Designing a nanobody against Csx16

The target is Csx16, a CRISPR-associated protein from Betaproteobacteria, or possibly one domain of it. The site spans helix, strand and loop residues, mixing hydrophobic side chains with charged ones.

Target sequence: MKTYLITRHPGAVAWFQQQGIQIDQHLPHLNAAQIAPQDKVYGSLPIHLAAQICAIGAEYWHLSLDMPPQLRGQELSATQLNTINARLERFVVTSP

Starting nanobody: QVQLVETGGGLVQAGGSLRLSCAASGRTSRIKNMAWFRQAPGTEREFVALIKRGGSTNYADSVKGRFVISRDNDKNMAYLQMNSLKSEDTAIYYCGAINFEVYNGPEDERLFAYWGQGTQVTVSS

A model of the two together, with the target as the first chain:
Amino acid sequence: MKTYLITRHPGAVAWFQQQGIQIDQHLPHLNAAQIAPQDKVYGSLPIHLAAQICAIGAEYWHLSLDMPPQLRGQELSATQLNTINARLERFVVTSP
Amino acid sequence: QVQLVETGGGLVQAGGSLRLSCAASGRTSRIKNMAWFRQAPGTEREFVALIKRGGSTNYADSVKGRFVISRDNDKNMAYLQMNSLKSEDTAIYYCGAINFEVYNGPEDERLFAYWGQGTQVTVSS
């Protein structure tokens, strides 16, 4: 079992580091061929990629934010992410 | 930084009760969840109980109905009331803490940034 962080957002990388969450590998893009059953994937992935991770038998953990409209589209620091309720939520995503 | 210190461990007869305490110090205002894990010799550390800052709780199936976790946010304390103790409960009990909210997710020790040194609980038959 390995733990992956999939994100290109520097503030998210810093946020995970600040929380002390154990990450085996950080990647800027998902490579589904590397993901095995029972692996853990953290990120803010598009829904179809989250479904792909779940179909492999891995866990998808979403970095969820309460994004106010005035901050949409801006790059946020780890400190700013904390102010907008950065949290981890596990989702099971399926395609029909 | 957050420091955690467990107290209250000891030797107790099967069927007995014991209350563990975990004192948090340092930058405690950011603590969201506090939890107890335990580890018996030759085993992996296993989840026991978790309590969120808002008071909601979660328990391992093996301790449900026997153990009660609680916390005092003003004193930065967490407690584990252990009742109807069994020999299988013999372990080192560790207090853990994390600074972010987790939803729908498992009680994974890899999420915990802060740990105490542990306190031994021994249940004799």

All structures and outcomes here are computed by a prediction model, so real binding may differ. Both chains are numbered sequentially, without an antibody numbering scheme. Each round mutates the nanobody's parent sequence, meaning the best design so far, and is compared with it.

Round 1. Y103→W enlarges an aromatic residue in CDR3, the nanobody's third binding loop. The starting design has no reliable placement on the target, so the tyrosine has no contacts to report. The mutant ranks worse. Its placement is also uncertain, leaving the result unexplained.

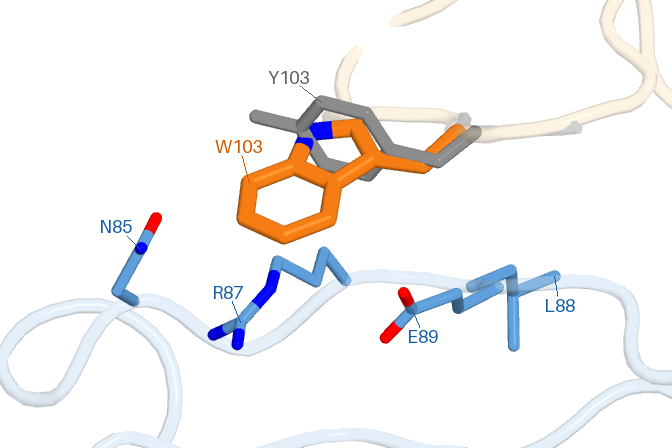
Y103→W near target R87, L88 and E89, with the old side chain gray, the new one orange and target residues blue. These views use one predicted model apiece and draw its polar contacts as dashes; the description keeps to bonds found in a majority of the models.

Round 2. D108→Q removes a negative charge from CDR3, at a position with no known partners. The change is expected to hurt. The model still cannot place the nanobody, and the starting sequence stays.

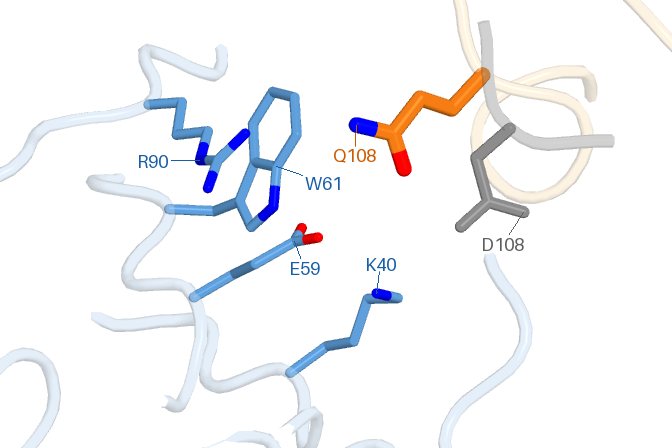
D108→Q near target K40, E59, W61 and R90.

Round 3. Y103→R replaces the unplaced tyrosine with a flexible, positively charged side chain. It ranks far better and becomes the parent sequence. The nanobody now settles onto a target strand, where R103 makes backbone-to-backbone hydrogen bonds with L88 and R90. It also lies against target R87, despite their like charges, and forms a salt bridge with E89. Arginine may allow a pairing of backbones that the bulky aromatic rings hinder.

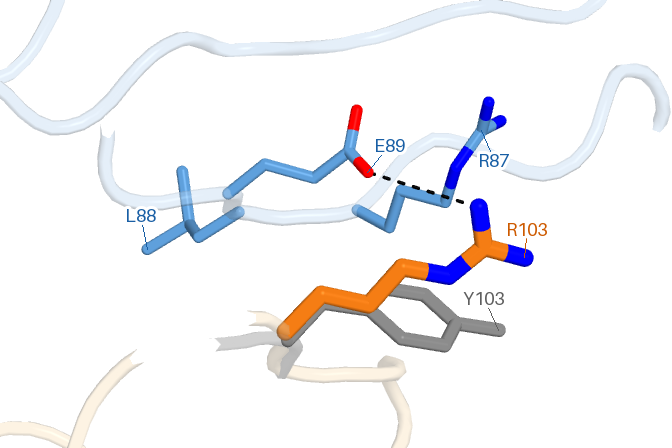
Y103→R beside target R87, L88 and E89.

Round 4. F100→W + F112→M changes two CDR3 phenylalanines. F100 nestles among target W15, Q19, I21 and L88, while F112 only grazes target G20. The pair is predicted to be very harmful, and the nanobody loses its defined position. Tryptophan may be too large for that mostly hydrophobic patch, though M112 could share the blame.

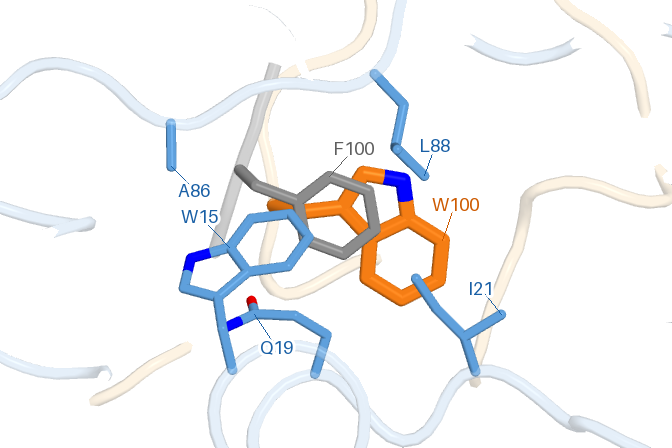
F100→W among target W15, Q19, I21 and L88.

Round 5. V102→I adds a carbon to a CDR3 side chain resting on target W61. The design ranks worse. Isoleucine rests on the same tryptophan, so the contacts offer no explanation.

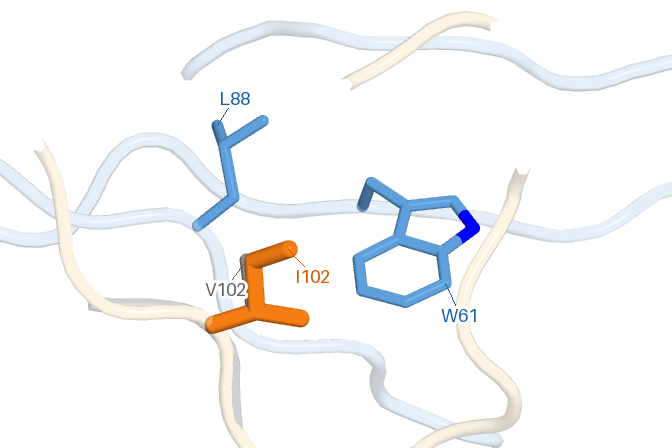
V102→I beside target W61 and L88.

Round 6. I98→R + N99→T alters the start of CDR3, where I98 has no consistent target contact and N99 just brushes target Q19. Together they are expected to help greatly, and both are kept. T99 hydrogen-bonds to Q19, R98 finds no lasting partner, and nanobody R103 stops leaning on target R87. The new hydrogen bond is a plausible cause, but R98 might also shape the loop.

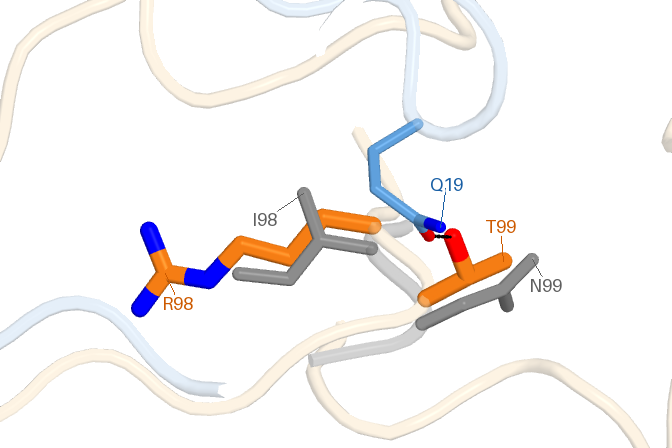
I98→R + N99→T with target Q19.

Round 7. R103→E reverses the charge of the residue that pairs with the backbone of target L88 and R90 and forms a salt bridge with E89. The swap is predicted to be harmless but brings no gain, so arginine stays. Glutamate loses the salt bridge while keeping the backbone bonds and the contact with E89. The backbone pairing probably matters more than the charge, although relief from repulsion by target R87 could offset the loss.

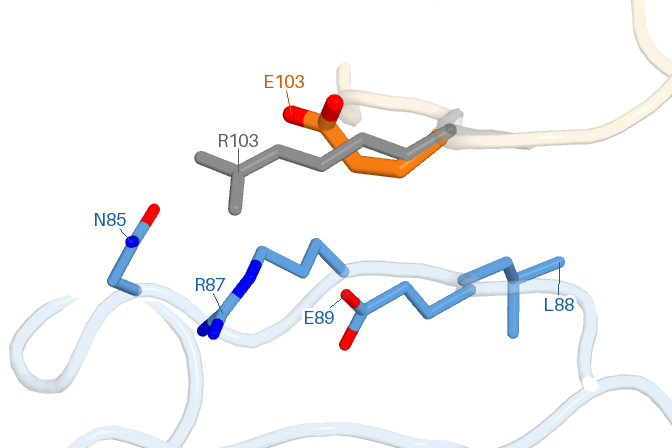
R103→E beside target R87, L88 and E89.

Round 8. V102→I returns on the current parent sequence, whose valine still touches target W61. The ranking is essentially unchanged, and valine stays. Isoleucine reaches target L88 as well as W61. Nanobody L111 also meets W61, and R30 in CDR1 hydrogen-bonds to the backbone of target Q18, but nanobody N104 leaves target R90. These shifts may cancel out.

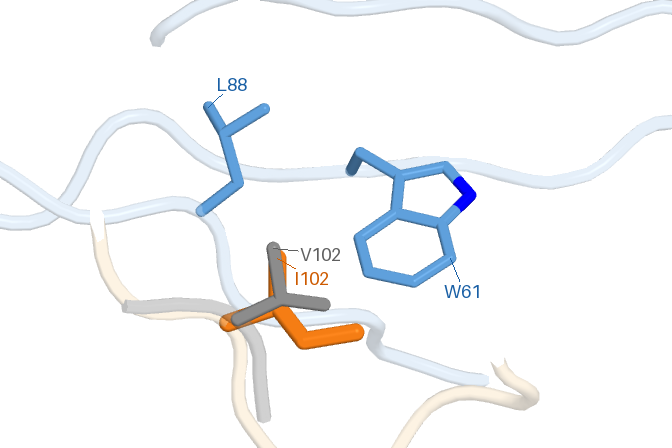
V102→I with target W61 and L88.

Round 9. G105→S adds a side chain to a CDR3 glycine that skims target W61 and R90. This is predicted to be harmful. Serine makes the same faint contacts, while nanobody D108 approaches the like-charged target E59 and nanobody R103 loses its salt bridge. The loop may need glycine's flexibility here.

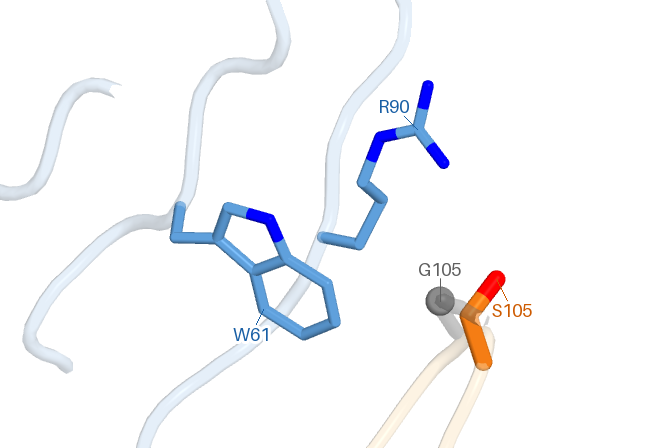
G105→S near target W61 and R90.

Round 10. E101→Y puts a ring on a CDR3 residue whose backbone hydrogen-bonds to that of target L88. It ranks level with the parent sequence and is not kept. Tyrosine makes the same bond, suggesting that this position works mainly through its backbone.

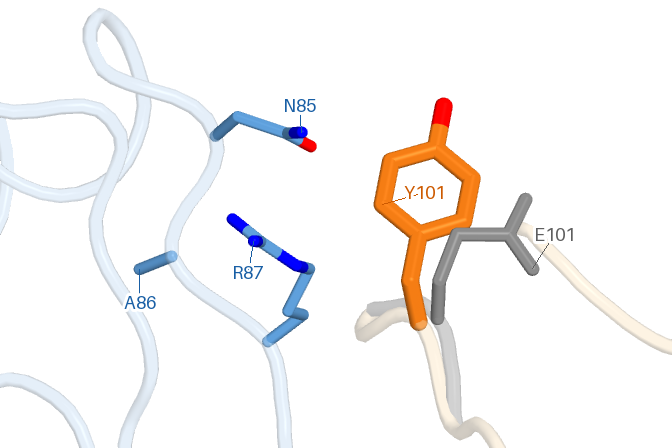
E101→Y near target N85, A86 and R87.

Round 11. A113→Y enlarges a small CDR3 residue that sits against target G20. The mutation is expected to hurt. Tyrosine adds contact with target I21 and a hydrogen bond to Y42, but the salt bridges from nanobody R103 to target E89 and from nanobody D108 to target K40 disappear. Although nanobody R110 gains one with target E59, making room for the ring seems to cost more than it returns.

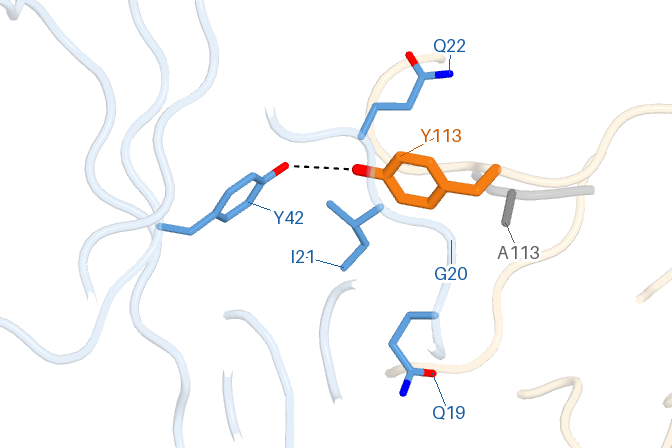
A113→Y near target G20, I21 and Y42.

Round 12. F100→Y + N104→R adds a hydroxyl to the ring among target W15, Q19, I21 and L88, and a charge to the residue lying on target R90. The combination ranks worse. Y100 keeps the same neighbors, while R104 forms a salt bridge with target E89 and takes over nanobody R103's backbone bond to R90. Either a partly buried hydroxyl or the shifted pairing could be responsible.

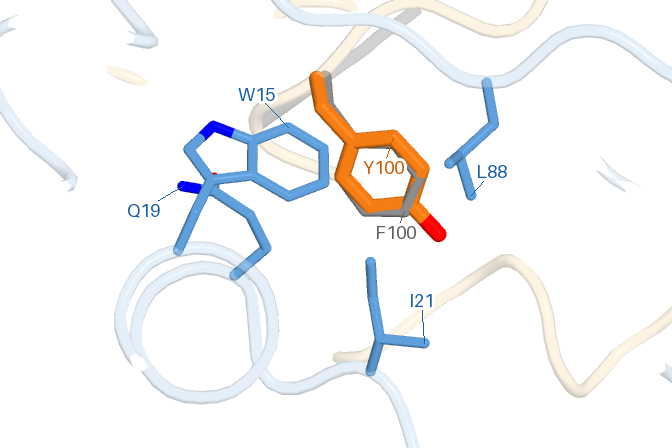
F100→Y among target W15, Q19, I21 and L88.

Round 13. V102→F + R110→L changes the valine on target W61 and a well-connected CDR3 arginine. R110 touches target M1, hydrogen-bonds to T3 and the backbone of Q22, and forms a salt bridge with D24. The pair is predicted to be harmful. F102 spreads across target W61, L88 and R90, while L110 touches only M1 and K40. The larger ring or the leucine may fit poorly, but their effects cannot be separated.

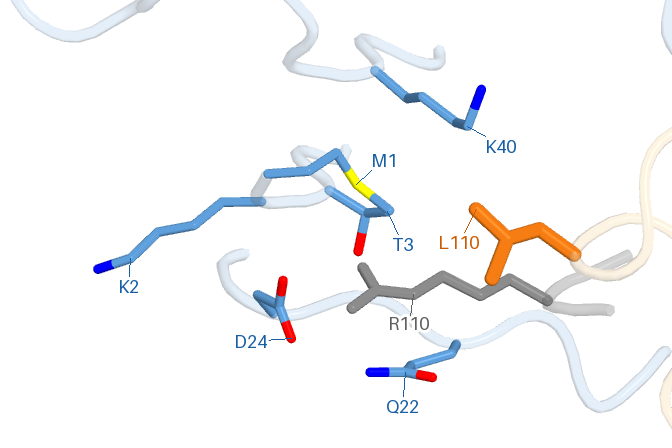
R110→L near target M1, T3, Q22, D24 and K40.

Round 14. V102→I + R110→H revisits the valine on target W61 and the arginine bonded to target T3, Q22 and D24. This design ranks better and becomes the parent sequence. I102 stays on W61, joined by nanobody L111, and H110 trades arginine's polar bonds for contact with target M1 and K40. Nanobody R103 loses its salt bridge. Since V102→I alone is neutral on the same parent sequence, histidine probably makes the difference, at least alongside isoleucine. Leucine reaches the same partners, so the contacts do not show why.

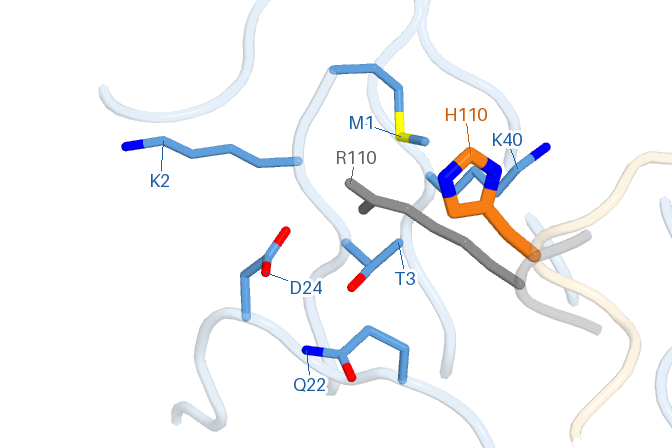
R110→H near target M1, T3, Q22, D24 and K40.

Round 15. K32→R + N104→G changes a CDR1 lysine with no regular target contact and an asparagine at the fringe of target E89 and R90. The mutations are expected to hurt. R32 remains unengaged, G104 scarcely reaches R90, and nanobody H110 shifts from target M1 to Y42 and W61. A second glycine beside G105 may loosen the loop too much, though R32 cannot be ruled out.

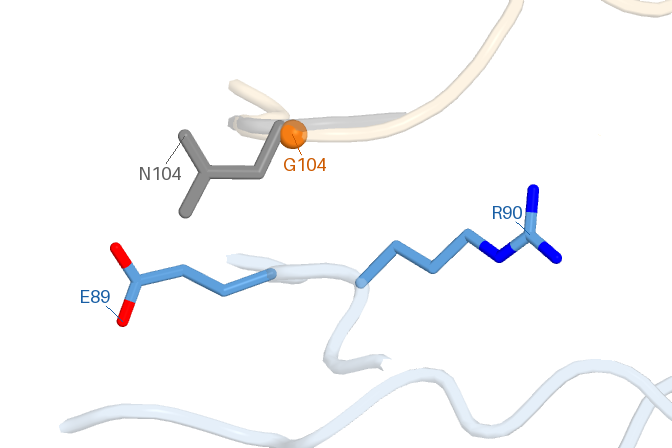
N104→G beside target E89 and R90.

Round 16. I102→M + R103→P replaces the residue on target W61 and its neighbor, which pairs with the backbone of target L88 and R90. The result ranks far worse. M102 still touches W61, and P103 lies against target R87 and E89, but both backbone bonds are gone. Proline lacks an amide hydrogen and constrains the chain, making it the likelier cause, although methionine may contribute.

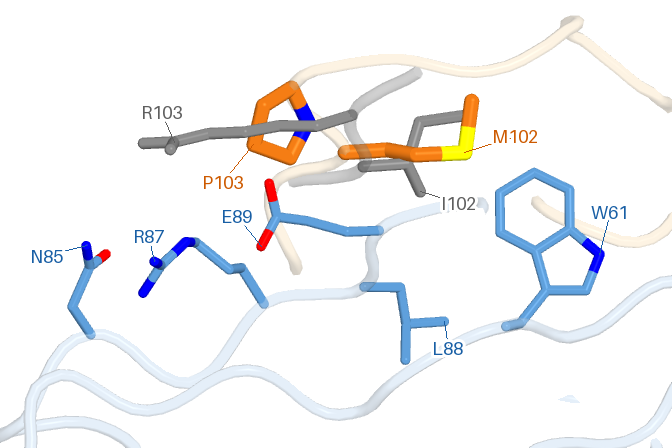
I102→M + R103→P near target W61, R87, L88 and E89.

Round 17. T99→I + G105→A changes the threonine bonded to target Q19 and the glycine lightly touching target W61 and R90. This is predicted to be very harmful. I99 contacts Q19 without a hydrogen bond, and A105 presses on W61. Losing the hydroxyl, stiffening the loop, or both could explain the drop, which comes even though nanobody R103 regains its salt bridge.

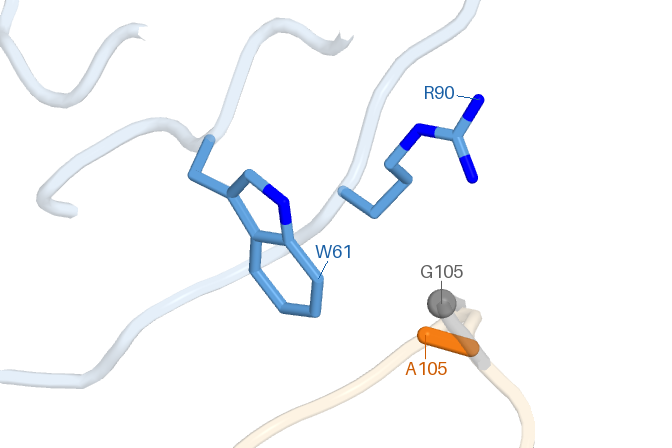
G105→A near target W61 and R90.

Round 18. F100→N puts a small polar amide in place of the ring held among target W15, Q19, I21 and L88. It is expected to hurt badly, and the model can no longer place the nanobody with confidence. As a single mutation, it strongly suggests that F100 is a hydrophobic anchor.

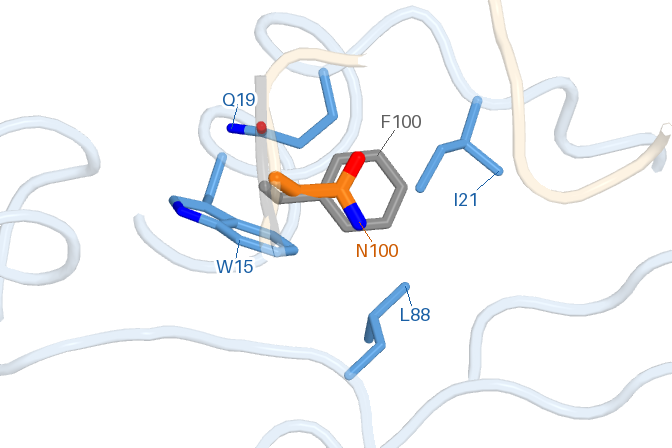
F100→N among target W15, Q19, I21 and L88.

Round 19. F100→S + D108→I removes the same ring along with an aspartate that forms a salt bridge with target K40, close to E59. The design ranks far worse and has no dependable placement. Losing the anchor is probably enough, given round 18, but losing the salt bridge may add to it.

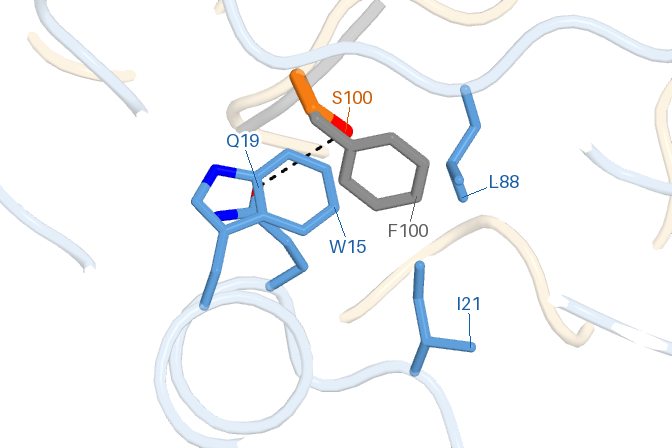
F100→S among target W15, Q19, I21 and L88.

The best design comes from round 14 and carries I98→R + N99→T + V102→I + Y103→R + R110→H. It ranks far better than the start and has a confidently predicted interface.

Final sequence: QVQLVETGGGLVQAGGSLRLSCAASGRTSRIKNMAWFRQAPGTEREFVALIKRGGSTNYADSVKGRFVISRDNDKNMAYLQMNSLKSEDTAIYYCGARTFEIRNGPEDEHLFAYWGQGTQVTVSS

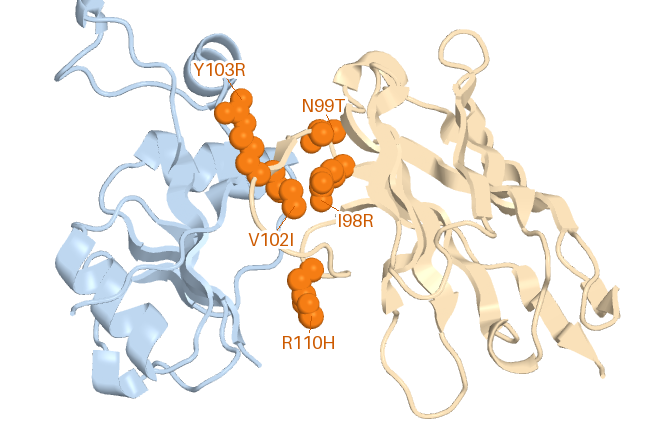
The final complex, with the target pale blue, the nanobody pale orange and side chains that differ from the start as orange spheres.

Against this target, the predictions favor a CDR3 that combines a hydrophobic anchor with backbone pairing. Phenylalanine at nanobody position 100 fits among target W15, Q19, I21 and L88, and every design that replaces it ranks lower. Positions 101 and 103 bond to the target backbone at L88 and R90 and allow some freedom: glutamate or tyrosine at 101, and arginine or glutamate at 103.

Around this core, the favored design has threonine at 99 to hydrogen-bond with target Q19, aliphatic side chains at 102 and 111 against target W61, and histidine at 110 beside target M1 and K40. It keeps glycine at 105, aspartate at 108 opposite target K40, and a small alanine at 113 on target G20, while R30 in CDR1 reaches the backbone of target Q18.

The predictions argue against proline or a large aromatic at 103, small polar residues at 100, a side chain at 105 and a bulky ring at 113. Extra contacts are not expected to improve binding by themselves, especially when they disturb the rest of the loop.